# Mutating a nanobody against a DUF222 protein

The target is a DUF222 domain-containing protein, possibly just one domain of it. The site is mostly helical and combines acidic side chains with hydrophobic ones.

Target sequence: MNFPLADLRGVVDLLGDTLGPAVGGEAQRVMSHRELVDALAVVERLGRITDAARLALAGEVGRRADSEFGDDAITAQFGCWSAQELVERTTLVSSSTARARLRDAKAITGRVTLTGQTRPAPLEHVRAALAAGRLSADALTTIVDALRPLQGRCSVDELEAAEFELVGAAVGDAEAPACGIHELKVMATTWALFLDPDGAPR

Starting nanobody: QVQLQESGGGLVQAGGSLRLSCAASGSRRRILESGWYRQAPGKEREFVAAILFNGRTSYADSVKGRFTISRDNAKNTVYLQMNSLKPEDTAVYYCAVVIPPNPDPGYWGQGTQVTVSS

Predicted complex (target, then binder):
């Protein structure tokens, strides 16, 4: 499957011609209560899909900026010192936003070896939930911030178990609603305490 | 609502063995750790043994080498094998579980009596 850049350009044009004027004219003021609540959910879903794409593309920039590529690195080809600079120049976000985006993207970016073999992302459950449009930006940051420091401090299986449970809580299912961000943060802290016990009492 | 059912307590002579069971049900989230605690008359409750979700175990010094905690994931049941029992092991034994977000044991069984006669 090719990346759908032409379709994406078309969606941007459509939203620019429809959603932009609606917001600018405060069209939300005439929505019913039900319509307003539904629109919150639909717009949130759109945001989550675009967040996943932002991270996937930043991750690919980061991968192509690796020193293993030398003069063929994307950074060298575009006259940038770093992946962060390339992201900043292209998107015009702040340095802190670009840095955070690249940091989070690294956790969900698969790797391709020089022989063409693919390696899974470090946080594959997070990557899958993002790609499905089911993970909020706040939940993503919460999970990544909790689990990145544990890499190398617990086994891969322990880290994967924590990731699976945290993503499950953040996404919810038909029988249990998604938990809020405060609760997710406390859950993540609890997992970290047990997986990296540096003298904390039980 | 999480429910814990202990069984396997009883009266046993010193040097004997007992196996305690704790069956858990009703948990929607993963049990991060399961443990056994005990309380003798007139004393504070004390930690005995725990098993983490991935099988790693810990034991109080007073029971190391004599007690073994294990878990049957299919039955969601935790066991405490108690060998070489001593009169000082006499206590009510409680199982308890840790379920995030709470980092402490938040769900407790009603307890099962273990009595070791001299």
């Amino acid at each position: 499957m090719n990346f759908p850049l032409a379709d994406l350009r078309g969606v941007v044009d459509l939203l620019g011609d429809t959603l932009g004027p609606a917001v600018g004219g405060e069209a939300q003021r005439v929505m019913s209560h039900r319509e307003l609540v539904d629109a919150l959910a639909v717009v949130e879903r759109l945001g989550r899909i675009t967040d996943a794409a932002r991270l996937a593309l930043a991750g690919e920039v980061g991968r192509r900026a690796d020193s293993e590529f030398g003069d063929d690195a994307i950074t060298a080809q575009f006259g940038c010192w770093s992946a962060q600079e390339l992201v900043e120049r292209t998107t015009l976000v702040s340095s802190s936003t670009a840095r955070a985006r690249l940091r989070d993207a690294k956790a969900i970016t698969g790797r391709v070896t020089l022989t063409g073999q693919t390696r899974p992302a470090p946080l594959e459950h997070v990557r899958a939930a993002l790609a499905a449009g089911r993970l909020s930006a706040d939940a993503l940051t919460t999970i990544v911030d909790a689990l990145r420091p544990l890499q190398g401090r617990c086994s891969v299986d322990e880290l994967e178990a924590a990731e699976f449970e945290l993503v499950g809580a953040a996404v919810g299912d038909a029988e249990a609603p998604a938990c809020g961000i405060h609760e997710l943060k406390v859950m993540a802290t609890t997992w970290a305490l047990f997986l990296d016990p540096d003298g904390a009492p039980r | 609502q999480v429910q814990l059912q202990e069984s396997g307590g009883g009266l046993v002579q010193a040097g004997g063995s007992l196996r305690l069971s704790c069956a858990a049900s009703g948990s929607r989230r993963r049990i991060l750790e399961s443990g056994w605690y005990r309380q003798a008359p007139g004393k504070e409750r004390e930690f005995v043994a725990a098993i983490l979700f991935n099988g790693r175990t810990s034991y109080a010094d007073s029971v190391k080498g004599r007690f073994t905690i294990s878990r049957d994931n299919a039955k969601n049941t935790v066991y405490l094998q108690m060998n070489s029992l001593k009169p000082e092991d006499t206590a009510v034994y409680y199982c308890a579980v840790v379920i995030p977000p709470n980092p402490d044991p938040g769900y407790w069984g009603q307890g099962t009596q273990v009595t070791v006669s001299s």

All structures and binding outcomes here are computed, so experiments might show something different. Numbering is sequential along each chain, without an antibody scheme. Residues numbered above 150 are the target's; all others named are the binder's, whose binding loops are CDR1, CDR2 and CDR3.

## Round 1: R28→T, F53→L, R56→K

What happens with smaller side chains in CDR1 and CDR2?

Result: The variant is predicted to bind far worse than the start, which remains the running best. R28 originally hydrogen-bonds to the target's E175 backbone, F53 lies against E158, W191 and L195, and R56 only grazes the surface. The variant cannot be placed reliably, so its contacts are unknown.

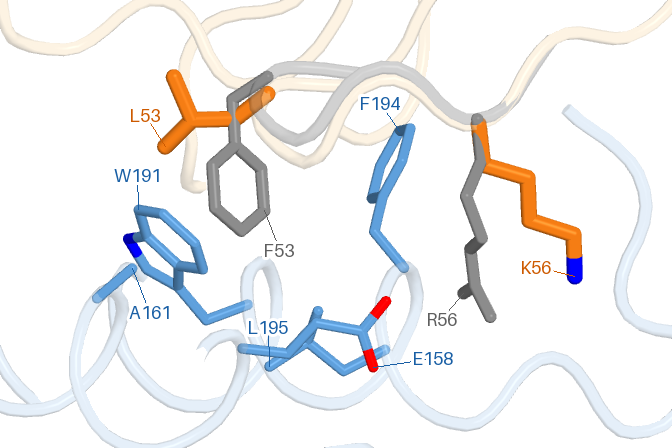
F53→L and R56→K overlaid on the earlier pose near target E158, W191 and F194, with old side chains gray, new ones orange and target residues blue. Throughout, dashed lines are the polar contacts of just the one model drawn; the text follows the consensus of the predictions, so the two can differ.

## Round 2: N54→L, R56→P, P103→N

How do a less polar CDR2 and a CDR3 asparagine fare?

Result: They underperform badly in silico, leaving the start in place. Leucine cannot reproduce the N54 side-chain hydrogen bond to target E158, while R56 and P103 have little contact to lose. With no dependable modelled complex, the cause stays open.

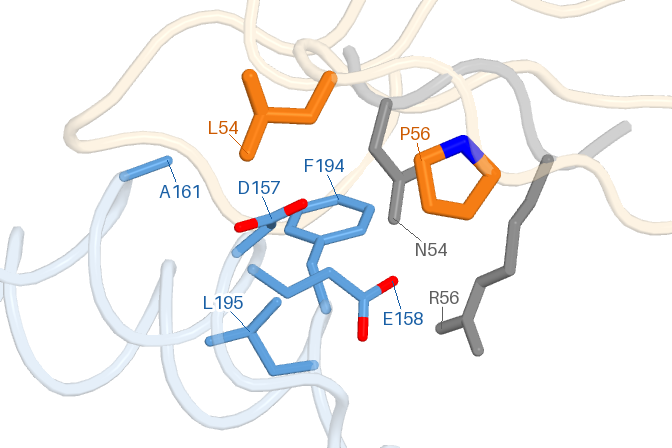
N54→L and R56→P beside target E158, F194 and L195.

## Round 3: R29→Y, L52→T, N54→P

What do tyrosine in CDR1 and threonine and proline in CDR2 bring?

Result: Predicted binding is far better, and this becomes the running best. Position 29 trades a salt bridge with target E183 for contact with E165 and A169, keeping M187. T52 meets F194 as leucine does. P54 gives up the hydrogen bond to E158 but rests against it and L195, which F53 no longer reaches. The R30 backbone also gains a hydrogen bond to E165, and R56 reaches P197.

A broad aromatic face and a stiffer CDR2 may outweigh the lost polar bonds, though no mutation can be credited alone.

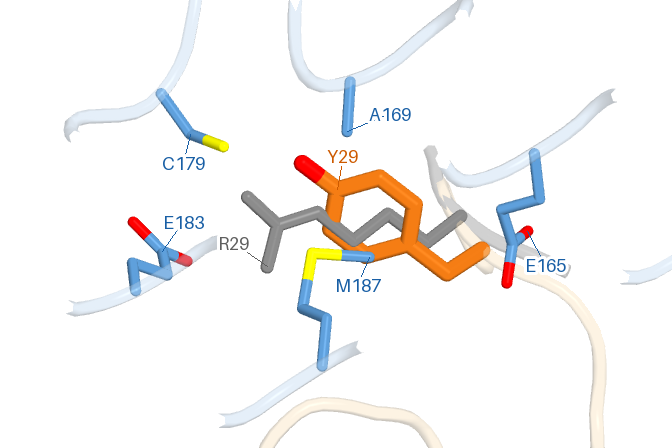
R29→Y among target E165, A169, E183 and M187.

## Round 4: S34→T, F53→Y, N102→S

Does a conservative mutation in each loop matter?

Result: The variant outperforms the running best in silico and replaces it. Y53 touches target E158, A161 and W191, just as F53 does. Position 34 still has no lasting contact, and 102 still only brushes T190.

The gains appear elsewhere: R30 meets A161, P100 meets W191, and R56 hydrogen-bonds to the L195 backbone. The loops may settle differently, but the mutated residues' own contacts do not explain the improvement.

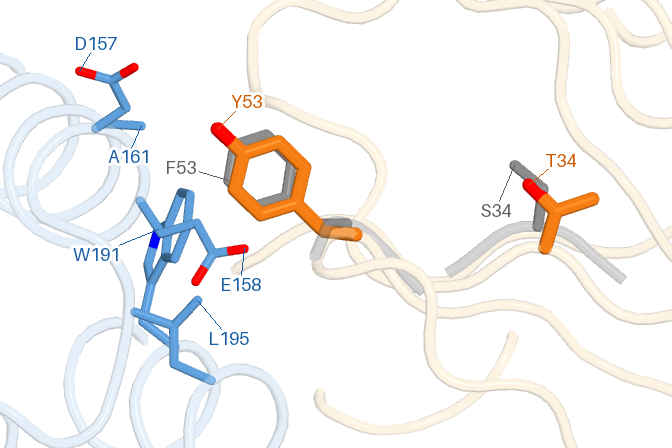
F53→Y and S34→T with target E158, A161 and W191.

## Round 5: Y29→F, R30→G, R56→I

What follows from removing a hydroxyl and two positive charges?

Result: Predicted binding falls steeply, so the round 4 design stays. There, Y29 touches target E165 and M187, R30 lies along A161, E165 and W191, and R56 hydrogen-bonds to the F194 and L195 backbone. The variant's placement is uncertain, but glycine cannot fill arginine's space, and isoleucine's side chain cannot donate hydrogen bonds.

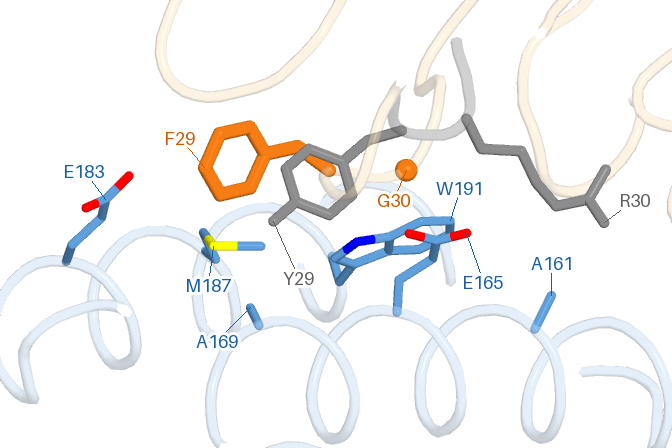
Y29→F and R30→G near target E165, M187 and W191.

## Round 6: Y29→N, R30→N, P54→K

How do two CDR1 asparagines and a CDR2 lysine compare?

Result: This set greatly underperforms the running best in silico and finds no convincing orientation. Short, polar asparagines probably cover target M187 and W191 less well than Y29 and R30, while lysine removes the proline ring beside L195.

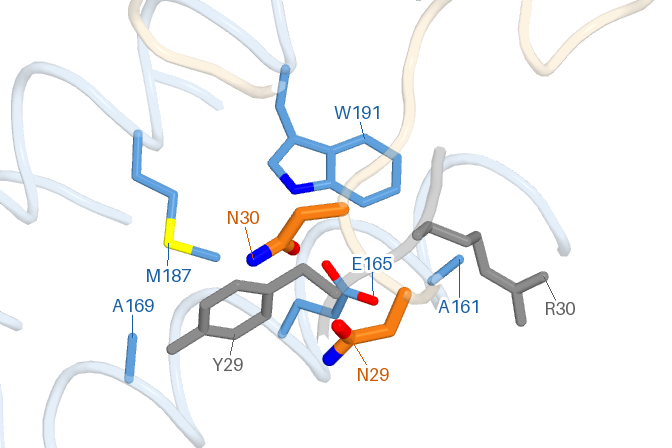
Y29→N and R30→N overlaid on the earlier pose near target E165, M187 and W191.

## Round 7: R28→W, L32→E, E33→V

What does rearranging CDR1's charges do?

Result: The variant is predicted to bind much worse and is dropped. In the running best, R28 forms a salt bridge with target D173, L32 nestles against T190, W191 and F194, and E33 touches F194. No trustworthy complex emerges, but losing the bridge and putting a carboxylate beside aromatic rings are plausible costs.

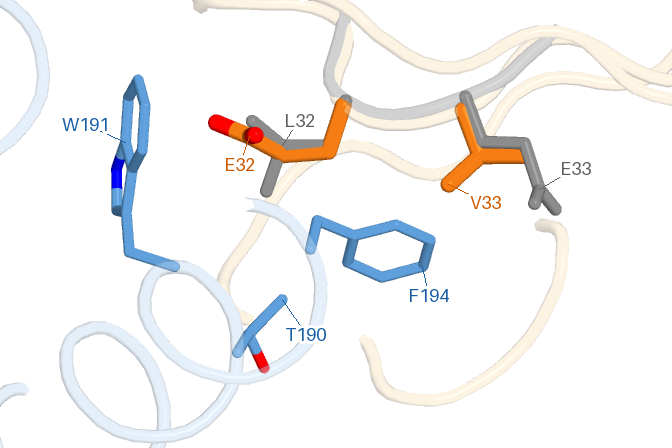
L32→E and E33→V overlaid on the earlier pose near target T190, W191 and F194.

## Round 8: Y29→H, R30→Y, P54→Y

How does the site respond to new aromatic rings?

Result: The design underperforms in silico by a wide margin, and the running best stands. Its contacts are unresolved. Tyrosine lacks the charge R30 holds near target E165, and may be too bulky for P54's place beside E158 and L195.

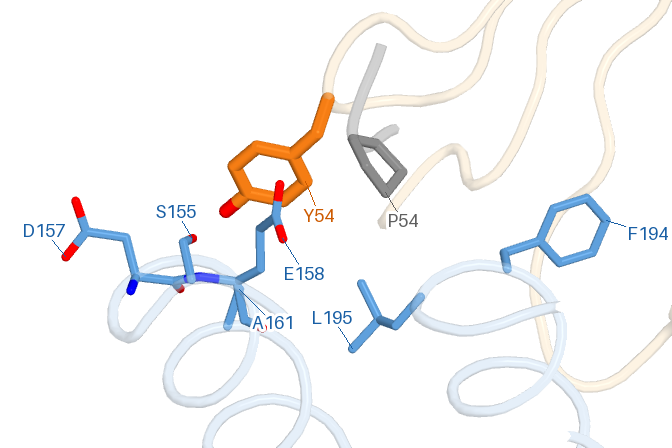
P54→Y overlaid on the earlier pose near target E158 and L195.

## Round 9: P54→F, P101→G, P103→Q

What happens when three prolines are replaced?

Result: Modelled binding is far worse, so the prolines stay. The nanobody shifts: F54 meets target E158, A161 and W191, while Y53 loses E158 and A161, suggesting that the new ring displaces its neighbor. G101 keeps the backbone hydrogen bond to T190 but loses proline's contacts with E183 and M187, and Q103 lets go of T190. R28 exchanges its D173 salt bridge for a hydrogen bond to the P177 backbone.

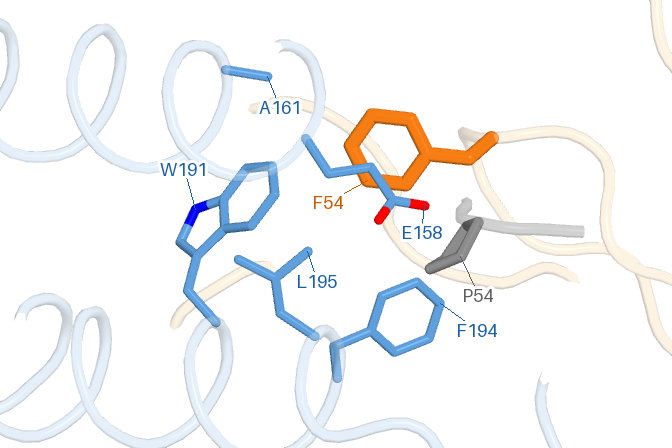
P54→F beside target E158, A161 and W191.

## Round 10: L32→I, E33→M, P54→Y

What comes of a more hydrophobic CDR1 with another CDR2 tyrosine?

Result: The combination is predicted to bind far worse than the running best. L32 and E33 both border target F194, and P54 borders L195. Altered branching and added bulk may spoil that fit, although no reliable structure confirms it.

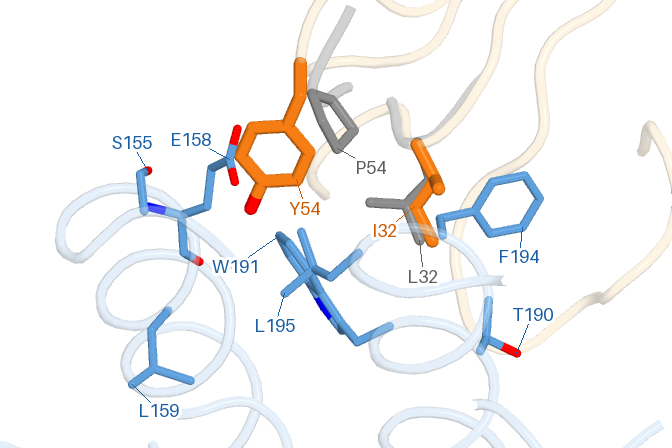
P54→Y and L32→I overlaid on the earlier pose near target E158, W191 and F194.

## Round 11: R28→V, L32→K, P54→Y

How does that tyrosine fare with a positive charge moved along CDR1?

Result: The variant underperforms heavily in silico and is set aside without a clear binding geometry. Valine cannot form R28's salt bridge to target D173, and lysine brings charge to L32's largely nonpolar surroundings. P54→Y is never tested alone, so its share is unknown.

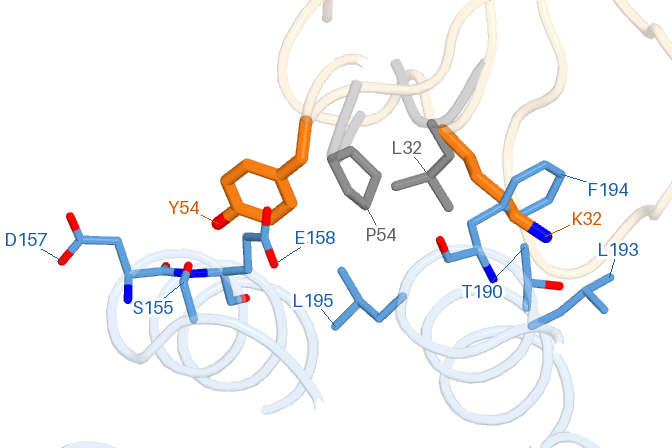
P54→Y and L32→K overlaid on the earlier pose near target E158, T190 and F194.

## Round 12: R56→K, P100→V, P103→Q

What if lysine replaces arginine and CDR3 has fewer prolines?

Result: Much weaker binding is predicted, and the running best holds. The variant's position is unsettled. Lysine may not reproduce R56's hydrogen bonds to the target backbone, and CDR3 may lose the shape that sets P100 against M187 and W191, and P103 against T190.

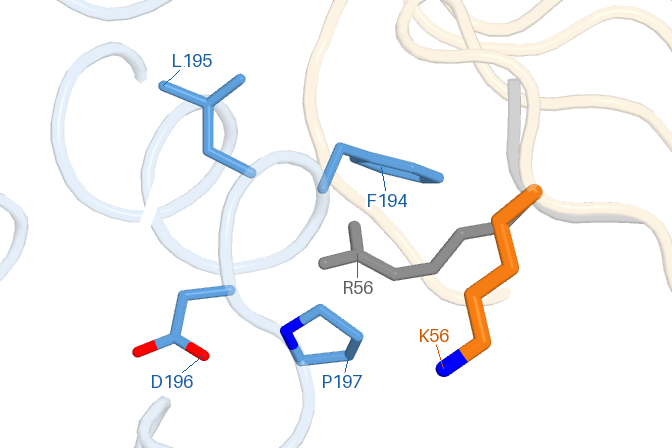
R56→K overlaid on the earlier pose near target F194, L195 and P197.

## Round 13: L32→I, P101→V, S102→A

How do aliphatic replacements in CDR1 and CDR3 perform?

Result: They fall far below the running best in silico, with no credible placement. L32 and P101 both engage target T190, which S102 hardly reaches. Shape may therefore matter here beyond simple hydrophobicity.

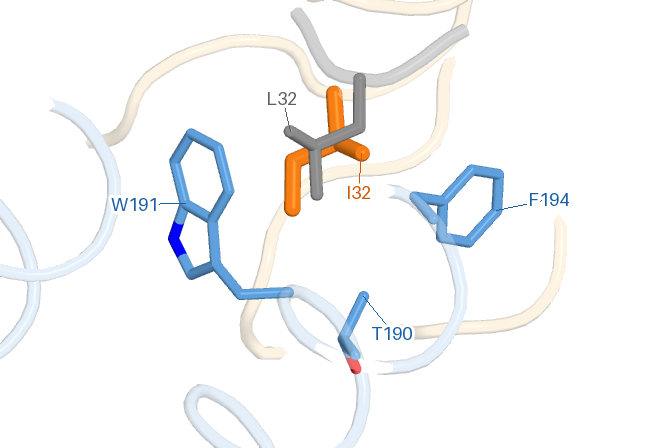
L32→I beside target T190, W191 and F194.

## Round 14: Y29→R, P54→N, S102→P

What happens when two starting residues return alongside a new proline?

Result: The design is predicted to bind far worse and is not kept. It removes the rings contacting target E165 and M187 (Y29) and E158 and L195 (P54), and its own contacts are uncertain. That agrees with round 3, though P102 could also distort CDR3.

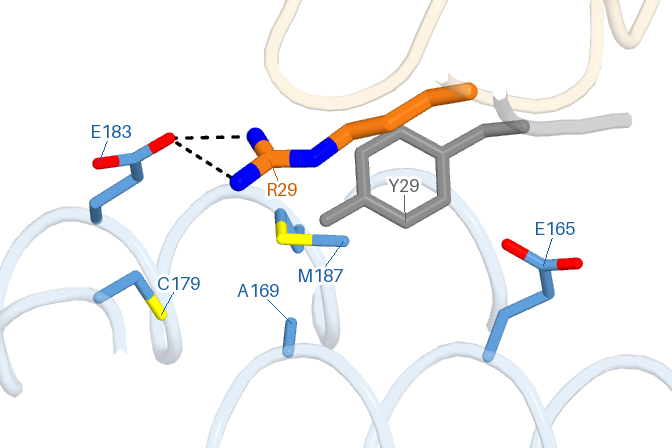
Y29→R among target E165, E183 and M187.

## Round 15: Y29→P, R30→K, P54→E

What do proline and lysine in CDR1 do alongside a CDR2 glutamate?

Result: Against the running best, they underperform sharply in silico, and no firm arrangement is found. P29 may bend the backbone through which R30 bonds to target E165, and E54 may repel E158.

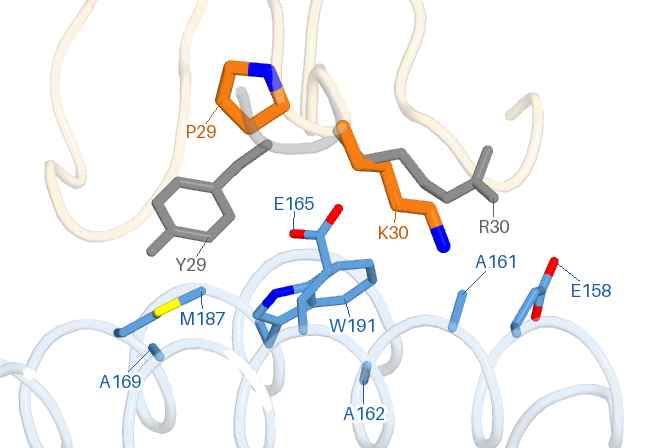
Y29→P and R30→K overlaid on the earlier pose near target E165, M187 and W191.

## Round 16: E33→F, P54→H, P100→N

How does changing polarity in every loop play out?

Result: Predicted binding drops greatly, leaving the running best unchanged. The new contacts cannot be established. Asparagine probably suits target M187 and W191 less well than P100, and the new rings may crowd F194 and L195.

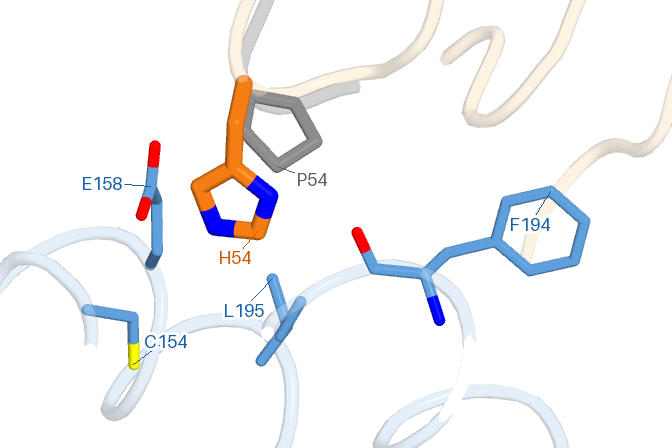
P54→H overlaid on the earlier pose near target E158, F194 and L195.

## Round 17: Y29→L, R30→G, T52→D

What about smaller CDR1 residues and a CDR2 aspartate?

Result: This variant is expected to bind far worse than the running best and has no well-defined fit. Trimming Y29 and R30 likely reduces contact around target E165, while aspartate puts charge where T52 meets F194.

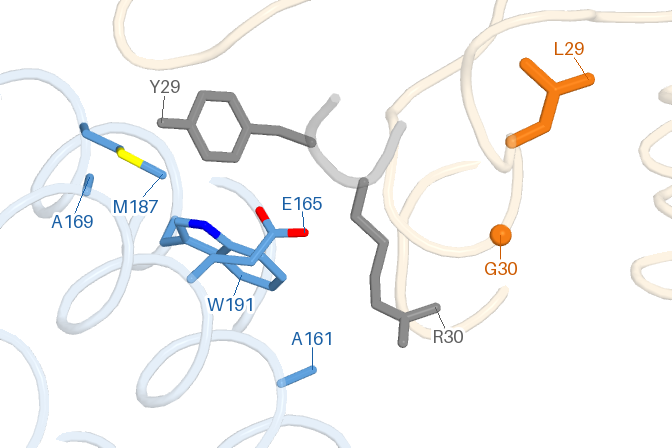
Y29→L and R30→G overlaid on the earlier pose near target E165, M187 and W191.

## Round 18: L32→I, T52→S, P100→H

How do two conservative mutations combine with a CDR3 histidine?

Result: They underperform severely in silico and are discarded, with the complex left uncertain. L32 and T52 both touch target F194, so reshaping them may loosen that contact, and histidine may not fit P100's space by M187 and W191.

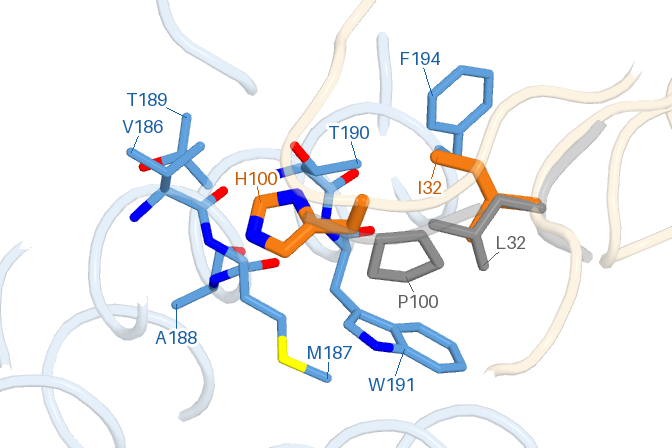
P100→H and L32→I overlaid on the earlier pose near target M187, W191 and F194.

## The final design

The best design comes from round 4 and carries R29→Y, S34→T, L52→T, F53→Y, N54→P and N102→S. It is predicted to bind far better than the start, with moderate confidence in the modelled interface.

Final sequence: QVQLQESGGGLVQAGGSLRLSCAASGSRYRILETGWYRQAPGKEREFVAAITYPGRTSYADSVKGRFTISRDNAKNTVYLQMNSLKPEDTAVYYCAVVIPPSPDPGYWGQGTQVTVSS

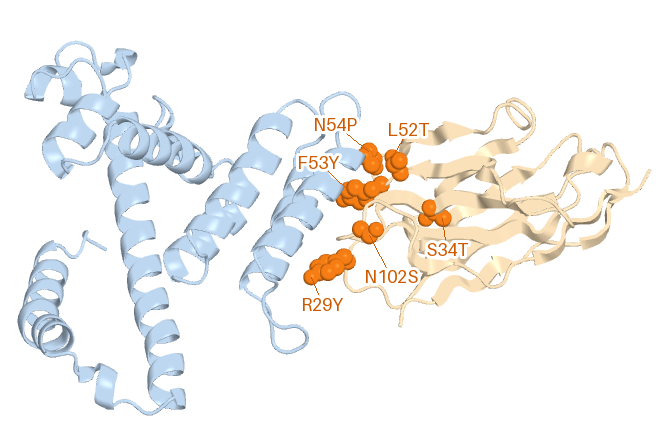
The final complex, with the target pale blue, the binder pale orange and side chains that differ from the start as orange spheres.

## What this target wants from a binder

The predictions favor close, largely nonpolar contact with target M187, W191, F194 and L195. The binder supplies it through tyrosines at 29 and 53, leucine at 32 and compact prolines at 54, 100 and 101, with E33, T52 and V98 around F194. They also favor arginines at 28, 30 and 56, facing target D173, E165 and the F194–L195 backbone respectively. Binder backbone hydrogen bonds link 30 to E165 and 101 to T190.

The predictions disfavor combinations that put charge at 32 or 52, put bulky residues at 54, replace those arginines or remove the CDR3 prolines. Because mutations always come in groups, each preference at a single position remains an inference.